# Substitutions in a minibinder against an HTH-type transcriptional regulator

The target is an HTH-type transcriptional regulator from Bacillales.

Target sequence: MSASRDKKQLLEQLNETERQIADRISDNMNTFGVSSTVGRLLGIIYMNREPMTLDDLAEATGMSKTRMSQVMRQMISLNIAEKEHVKGSRKEHYNVENDYVQTFVSLFTTNWREVISKNRQFANKLQREIDEVAAASDGSVEVDQKIAELRKELDEWVAYYNWISRLVEFFESGDIFSAVPIERSDKGEDT

Starting binder sequence: SRRLIILLELLFKGFQVMVAKKQVEVDPDDEEAREQYQKLADDFIDFARENGFDDEAEAVEAER

Structure prediction before any mutation:
């Protein structure tokens, strides 16, 4: 057997492993709520290591350039892809975060901030409405009991979103990685 | 605890719905994205109703 044949076989095995990594990334991203095509493009661009044009994406997927443009617009709006300037090219290039853990963090924090903000505004509105009824109350036991019940329900609802807000801050600050470190061979170090 | 597990699952399913909805809002004509959103919204609504989060289920139902 020639040495070049052995190297070719090893490189083919590594290429297959790389493809399996991309497929797993794609599958995992589907569990975060994105469509199958978005998940597939995330895996492809992530494993490419370099920014890709719409022509590159169309060739990699076997889909039209128009479909790739459509999906890339969706991915940019989700904050999971960016347009990237490539010196000496007039074509649009696209890239994704090179750390897929940060992709999850970005999706999680961005989406939950919107929900937290909306729910806090609504809770403030409901609190003011309850306070207005309480101020107008003539001391009826039935009314006062209902007010107490609604305040308790509102407090529990607010406590849930305050807890999520602290979780979002824990991810954003990076404090989660001190508590749950991502150990890598050059950092996880033998110590 | 069972309550903490329910809250974490509700949070994750809600996250899935939010991501899918945003994809549809960008391009309402993407049938694949719309099918994913409808599937995840159904899953959230069923889970939320089973576990006493009827207001959250109704909010998702009203927005879909």
């Amino acid at each position: 057997m020639s040495a070049s044949r052995d190297k070719k076989q090893l490189l083919e095995q590594l290429n297959e492993t790389e493809r399996q990594i991309a497929d797993r990334i794609s599958d995992n991203m589907n569990t975060f709520g994105v469509s199958s095509t978005v998940g597939r493009l995330l895996g492809i661009i992530y494993m490419n290591r370099e920014p890709m044009t719409l022509d590159d994406l169309a060739e990699a997927t076997g889909m039209s350039k128009t479909r790739m443009s459509q999906v890339m617009r969706q991915m940019i709006s989700l904050n999971i892809a960016e347009k990237e300037h490539v010196k000496g090219s007039r074509k649009e290039h696209y890239n994704v975060e090179n750390d897929y853990v940060q992709t999850f963090v970005s999706l999680f924090t961005t989406n939950w901030r919107e929900v937290i903000s909306k729910n806090r505004q609504f809770a403030n509105k409901l609190q003011r409405e309850i306070d207005e009824v309480a101020a107008a109350s003539d001391g009826s036991v039935e009314v006062d009991q209902k007010i107490a019940e609604l305040r308790k329900e509102l407090d529990e609802w607010v406590a849930y979103y305050n807890w999520i807000s602290r979780l979002v801050e824990f991810f954003e600050s990076g404090d989660i990685f001190s508590a749950v470190p991502i150990e890598r061979s050059d950092k996880g170090e033998d110590t | 605890s069972r309550r903490l597990i329910i809250l974490l699952e509700l949070l994750f399913k809600g996250f899935q719905v939010m991501v899918a909805k945003k994809q549809v809002e960008v391009d309402p004509d993407d049938e694949e994205a719309r099918e994913q959103y409808q599937k995840l919204a159904d899953d959230f609504i069923d889970f939320a109703r089973e576990n006493g989060f009827d207001d959250e289920a109704e909010a998702v139902e009203a927005e879909r």

All structures and binding outcomes here are computational predictions, not measurements.

## The first helix and the loop that follows it

Trial 1 makes the binder substitution Leu11Lys, at a first-helix leucine that rests against the target's Phe108, Trp112 and Ile164. The variant is predicted to bind worse than its parent, the starting design. The lysine instead meets target Tyr160 and hydrogen-bonds to Tyr161, while binder Val19 loses target Leu107. A charged amine probably suits the hydrophobic pocket too poorly to stay in it.

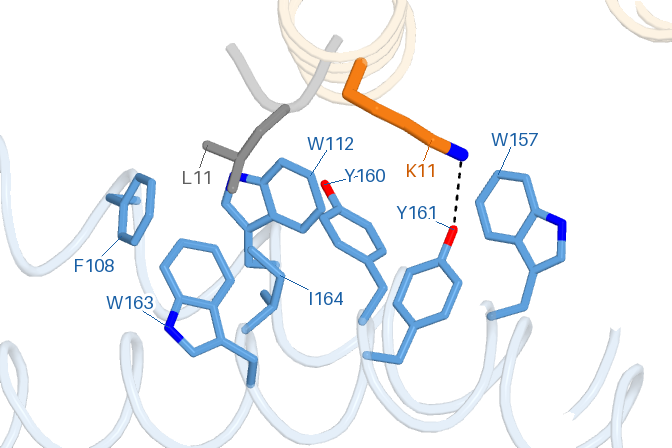
Leu11Lys, with the old side chain in gray, the new one in orange and target residues, including Phe108, Trp112 and Tyr161, in blue. Only one of the repeated predictions is pictured each time, with dashes for its possible hydrogen bonds; the text follows the consensus of the predictions, so the two can differ.

Trial 2 introduces Gly14Glu where the binder has no steady contact with the target. Predicted binding is about the same, and the parent stays. The glutamate reaches target Trp112, but that contact may only offset the cost of putting a charge beside an aromatic surface.

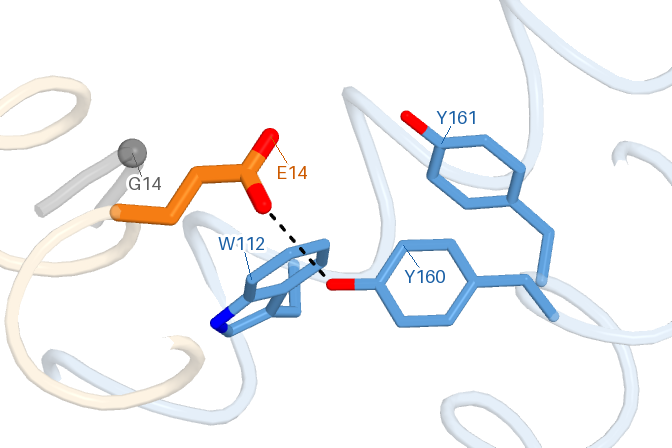
Gly14Glu beside target Trp112, Tyr160 and Tyr161.

Trial 3 pairs Phe15Tyr with Val26Gln. Binder Phe15 sits among target Phe32, Phe104, Leu107, Phe108 and Trp112, and binder Val26 lies against target Arg73, Gln74 and Ser77. The pair is strongly disfavored by the calculation, which finds no reliable bound arrangement. Burying a hydroxyl in such a nonpolar pocket is a plausible cause, although the glutamine could also contribute.

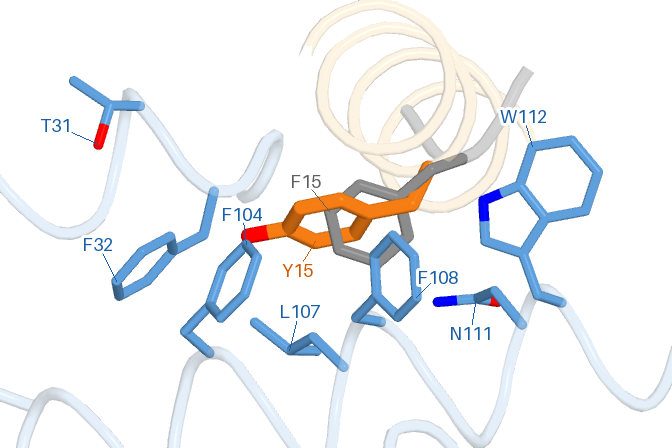
Phe15Tyr among target Phe32, Phe104, Leu107, Phe108 and Trp112.

Trial 4 combines Gln16His and Glu32Leu. Binder Gln16 hydrogen-bonds to the backbone of target Thr31 and touches Gly33. Glu32, in the binder's second helix, contacts target Ser35 and Ser36, hydrogen-bonds to Thr37 and forms a salt bridge with Arg67. This variant is a far poorer predicted binder, and its placement is uncertain. Leucine cannot reproduce the carboxylate's polar bonds, and histidine may miss the backbone that glutamine reaches.

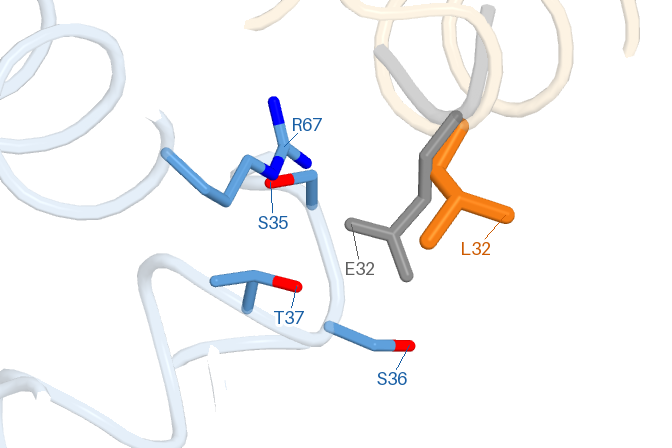
Glu32Leu laid onto the parent's pose, with target Ser35, Ser36, Thr37 and Arg67.

Trial 5 repeats Leu11Lys, in the pocket formed by target Phe108, Trp112 and Ile164, and adds Phe12Tyr at a residue that only grazes target Thr31. It comes out behind in the prediction, with no dependable pose to inspect. The lysine, already disfavored alone, may be enough to account for this.

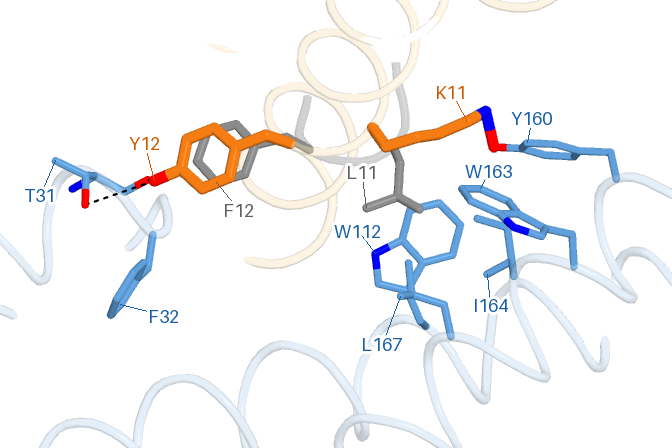
Leu11Lys and Phe12Tyr with target Thr31, Phe32, Trp112 and Ile164.

Trial 6 tests Leu11Met against the same target residues, Phe108, Trp112 and Ile164. The prediction is essentially level, so leucine stays. Methionine keeps those contacts and extends to target Leu167. The pocket seems to accept a flexible nonpolar chain more readily than a charged one, though the extra reach brings no clear gain.

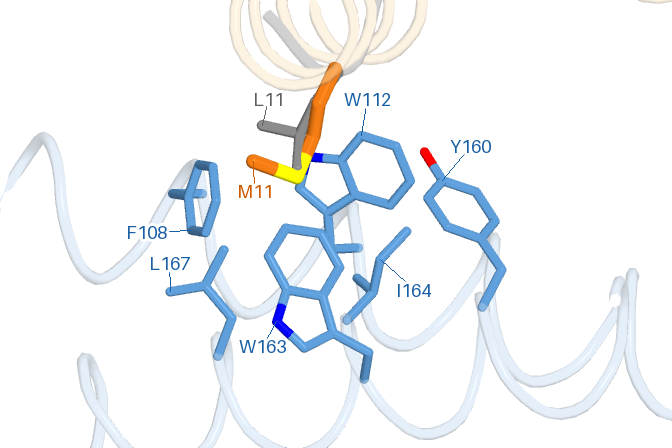
Leu11Met with target Phe108, Trp112, Ile164 and Leu167.

Trial 7 makes Gln16Met, Asp30Asn and Glu63Met. Binder Gln16 bonds to the backbone of target Thr31, and the binder's loop residue Asp30 pairs with target Arg67 and hydrogen-bonds to Gln74. Glu63, in the binder's third helix, has no steady partner. The variant is predicted to bind much worse and cannot be placed with confidence. Losing the backbone hydrogen bond, the loop's charge or both is the likeliest explanation.

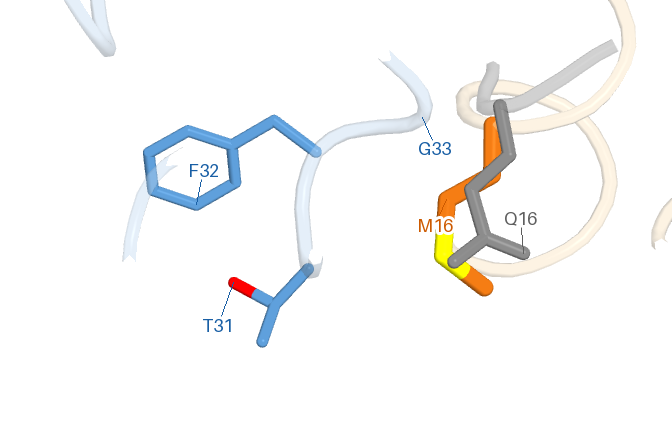
Gln16Met beside target Thr31, Phe32 and Gly33.

Trial 8 joins Gln23Asn to Asp30Tyr. Binder Gln23 hydrogen-bonds to target Ser35 and Gln74, while binder Asp30 engages target Arg67 and Gln74. The calculation heavily disfavors the pair and leaves the bound geometry unresolved. Asparagine may be too short to bridge the glutamine's partners, and tyrosine replaces a complementary charge with bulk, but their effects cannot be separated.

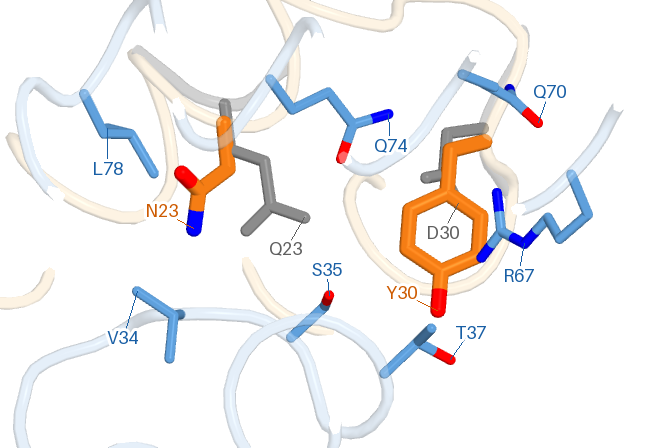
Gln23Asn and Asp30Tyr laid onto the parent's pose, with target Ser35, Arg67 and Gln74.

Trial 9 makes Leu11Val, shortening the side chain that meets target Phe108, Trp112 and Ile164. The variant is predicted to bind better and becomes the parent. Valine retains those neighbors and its backbone gains a hydrogen bond to target Trp112, although binder Val19 loses target Leu107. The smaller nonpolar group may let the helix settle closer to the tryptophan.

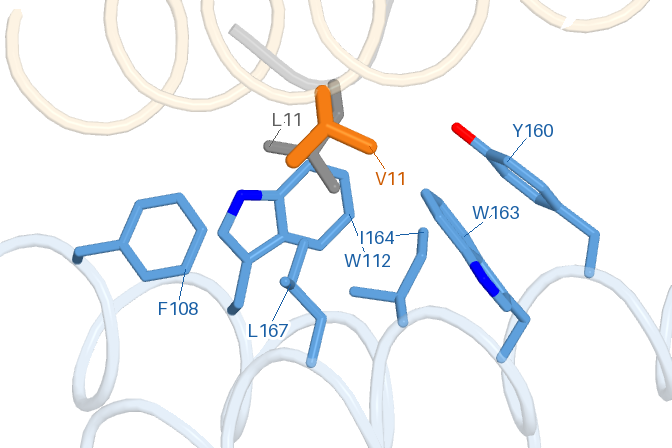
Leu11Val with target Phe108, Trp112, Trp163 and Ile164.

## The second and third helices

Trial 10 combines Lys22Gln and Leu40Asp. Binder Lys22 touches target Leu78 and, in this parent, forms a salt bridge with target Glu114. Leu40, in the binder's second helix, covers target Gly33. The variant falls far behind in the prediction, and no trustworthy complex emerges. Glutamine gives up the charge pairing, and aspartate would press a charge against a glycine that offers no countercharge, so either could be responsible.

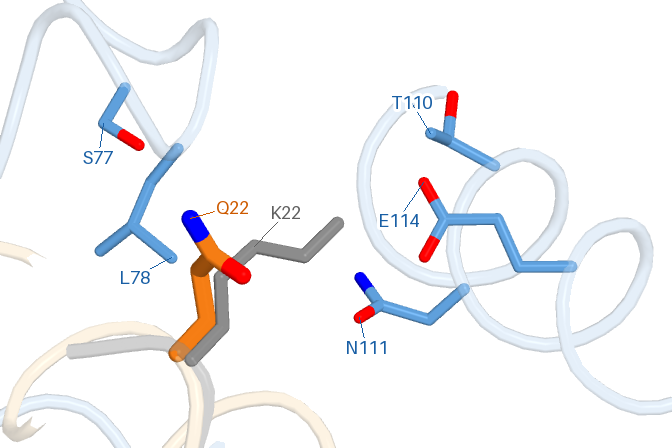
Lys22Gln laid onto the parent's pose, with target Leu78, Asn111 and Glu114.

Trial 11 makes Gln36Leu in the second helix and Glu56His in the third. Binder Gln36 hydrogen-bonds to the backbone of target Val34 and touches Ser35, while binder Glu56 only brushes target Tyr160. The pair is favored by the calculation, and both substitutions join Val11 in the parent.

Leucine now lies against target Val34 and Ser35, and histidine against target Tyr160. Binder Val11 gains target Trp163, and binder Val19 gains target Leu78. Binder Gln23 trades its bonds with the side chains of target Ser35 and Gln74 for the backbone of Gly33, and binder Val26 leaves target Ser77. Better packing appears to outweigh the lost polar bonds, though neither substitution can be credited alone.

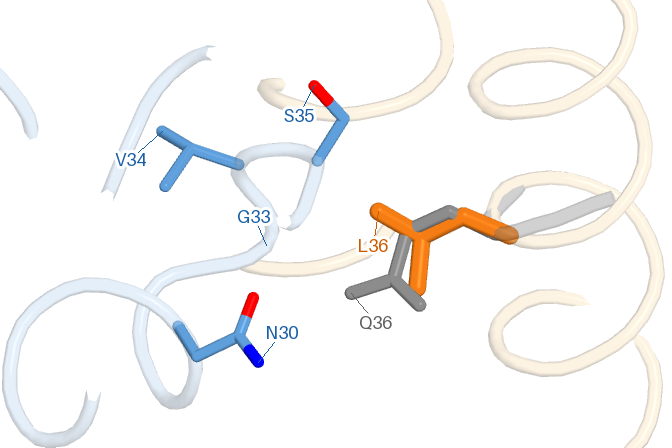
Gln36Leu beside target Gly33, Val34 and Ser35.

Trial 12 tries Gly14Glu with Asp55Met. Binder Gly14 now just skims target Trp112, and binder Asp55 has no steady contact. Predicted binding hardly moves, and neither substitution is kept. The glutamate lies on target Trp112 and hydrogen-bonds to Tyr160, and the methionine reaches target Glu153 and Trp157. The contacts do not explain why this larger interface brings no benefit.

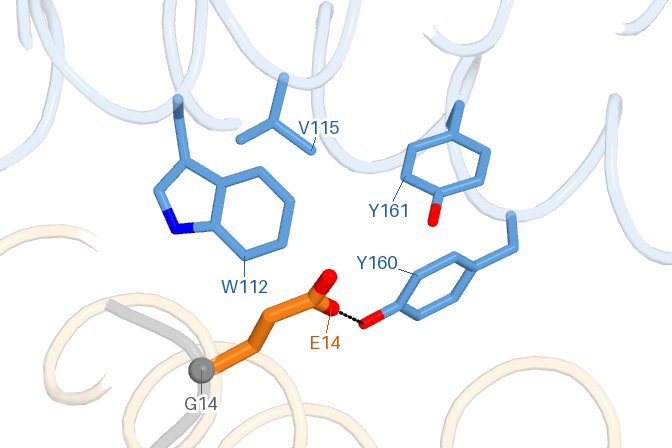
Gly14Glu with target Trp112, Val115, Tyr160 and Tyr161.

## The hydrophobic core and its rim

Trial 13 brings together Val11Pro, Phe15Thr and His56Leu. Binder Val11 touches target Phe108, Trp112, Trp163 and Ile164, binder Phe15 fills the adjoining aromatic pocket, and binder His56 rests on target Tyr160. The result is a much poorer predicted binder. Proline keeps only target Trp112, and leucine makes no steady contact. Threonine touches target Phe108 and hydrogen-bonds to Trp112 but loses Phe32, Phe104 and Leu107. The core is probably underfilled, and proline may also strain the helix.

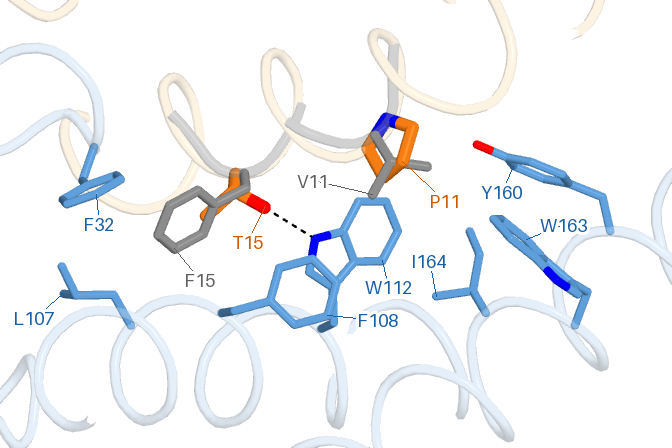
Val11Pro and Phe15Thr with target Phe32, Phe108, Trp112 and Ile164.

Trial 14 makes Leu8Trp, Val11Ile and Gln16Tyr. Binder Leu8 and Val11 both touch target Trp163, with the valine also meeting Phe108, Trp112 and Ile164, and binder Gln16 bonds to the backbone of target Thr31. The variant is predicted to bind far worse. The new tryptophan meets target Leu167, and binder positions 7, 8 and 11 all lose target Trp163. Tyrosine lies against target Thr31 and Phe32 without the hydrogen bond. The added bulk may shift the helix while removing a polar anchor.

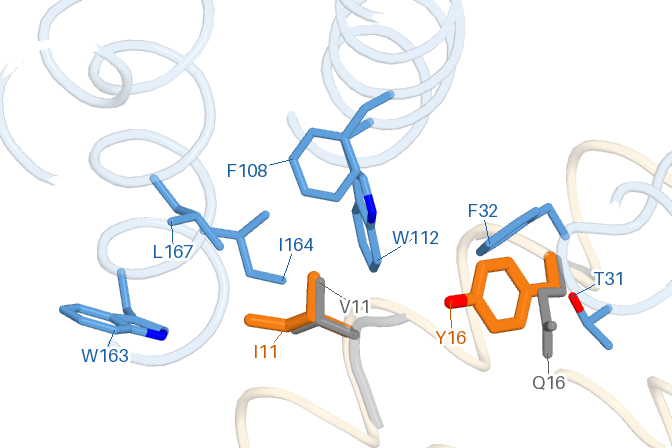
Val11Ile and Gln16Tyr with target Thr31, Phe32, Trp112 and Trp163.

Trial 15 combines Val11Met, Gly14Glu and Met18Ser. Binder Val11 occupies its hydrophobic pocket, binder Gly14 scarcely reaches target Trp112, and binder Met18 lies across target Asn111, Trp112 and Val115. The variant comes out ahead in the prediction, and all three substitutions pass into the parent.

Binder Met11 exchanges target Trp163 for Leu167. The glutamate stretches along target Trp112, Val115 and Tyr161 and hydrogen-bonds to Tyr160 and Tyr161. Serine makes only glancing contact, while binder Phe15 and Val19 gain target Asn111. Since Gly14Glu made little difference earlier, the smaller residue one turn away may give it room to reach both tyrosines, but no variant isolates this effect.

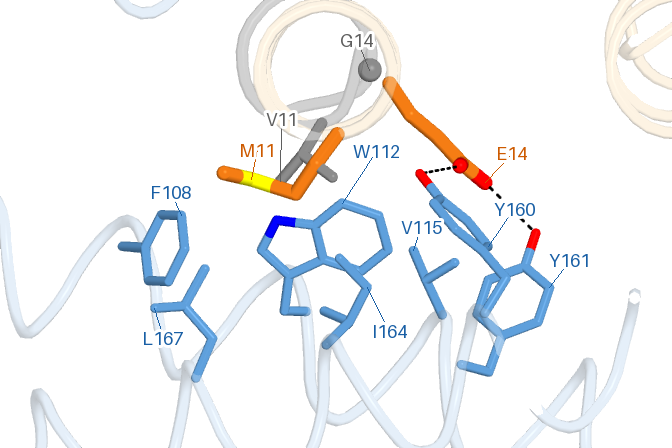
Val11Met and Gly14Glu with target Trp112, Val115, Tyr160, Tyr161 and Leu167.

Trial 16 pairs Glu14Met with Val19His. Binder Glu14 bonds to target Tyr160 and Tyr161, and binder Val19 is enclosed by target Gly33, Val34, Leu78, Leu107 and Asn111. The pair is sharply disfavored by the calculation, with no reliable structure for the complex. Methionine is a poor replacement for a hydrogen-bonding carboxylate, and histidine may be too large and polar for the valine's niche.

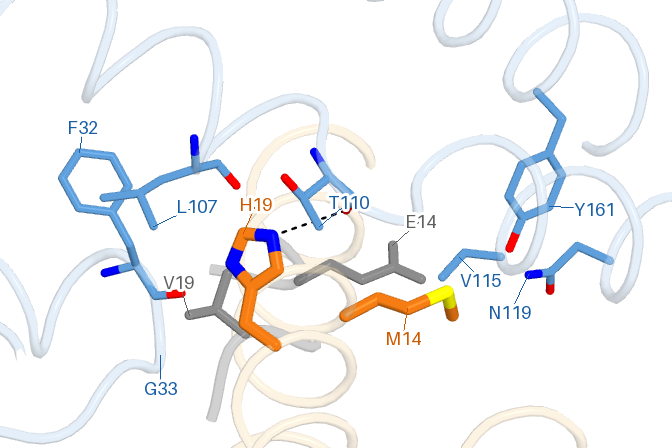
Val19His and Glu14Met with target Gly33, Leu107, Val115 and Tyr161.

Trial 17 makes Phe15Lys, Val19Ser and Val26Lys. Binder Phe15 and Val19 fill neighboring sites around target Leu107, and binder Val26 touches target Arg73 and Gln74. The variant comes out far behind in the prediction, and its position on the target is unclear. Stripping nonpolar surface from the core is a likely cause, and a lysine at position 26 could also be repelled by target Arg73.

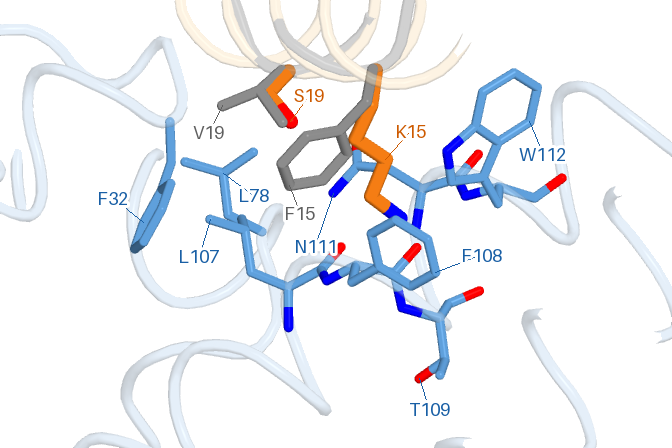
Phe15Lys and Val19Ser laid onto the parent's pose, with target Phe32, Leu78, Leu107 and Phe108.

Trial 18 restores two starting residues through Met11Leu and Ser18Met and adds Val19Ile. In the parent, Met11 reaches target Phe108, Trp112, Ile164 and Leu167, Ser18 lightly touches target Asn111 and Val115, and Val19 sits in the niche by target Leu107. The variant is predicted to bind worse, so the parent stands. Leucine swaps target Leu167 for Trp163, methionine again covers target Asn111, Trp112 and Val115, and isoleucine keeps the valine's partners. Binder Phe15 loses target Asn111. Crowding is possible, but the contacts offer no clear explanation.

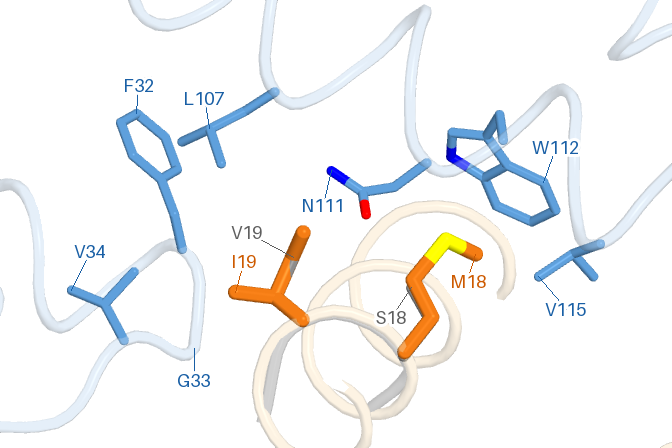
Val19Ile and Ser18Met with target Val34, Leu107, Asn111 and Trp112.

## The whole interface

The best design comes from trial 15 and is predicted to bind far better than the start, with a confidently modelled interface. It carries Leu11Met, Gly14Glu, Met18Ser, Gln36Leu and Glu56His.

Final binder sequence: SRRLIILLELMFKEFQVSVAKKQVEVDPDDEEARELYQKLADDFIDFARENGFDDHAEAVEAER

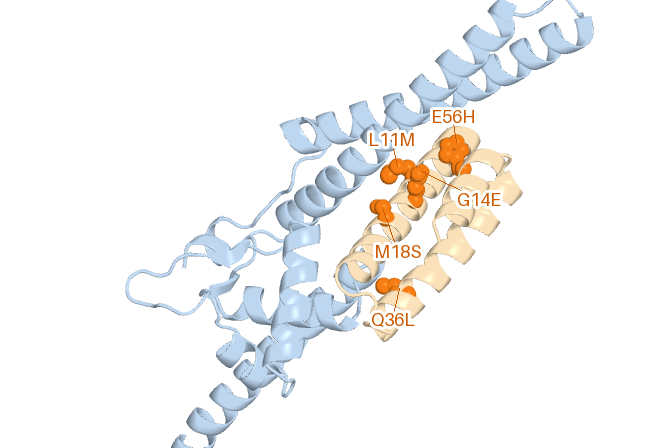
The final complex, with the target in pale blue, the binder in pale orange and the side chains that differ from the start as orange spheres.

The predictions favor a binder whose first helix presents a closely fitted nonpolar face. That means phenylalanine at position 15 for the pocket around target Phe108, valine at 19, and valine or methionine at 11, depending on its neighbors. Glutamate at 14, bonded to target Tyr160 and Tyr161, is favored in the company of Met11 and a small Ser18. On the flanks, binder Leu36 and His56 are favored as a pair.

The favored designs also keep their polar anchors: binder Gln16 and Gln23 for the target backbone from Thr31 to Ser35, Lys22 for target Glu114, and acidic Asp30 and Glu32 for the region of target Arg67 and Thr37. The calculation disfavors lysine at binder position 11. It also disfavors variants that make positions 15 or 19 more polar, put proline or several bulkier residues into the first helix, or remove the anchors, although that evidence comes from combined substitutions and is less certain for any single position.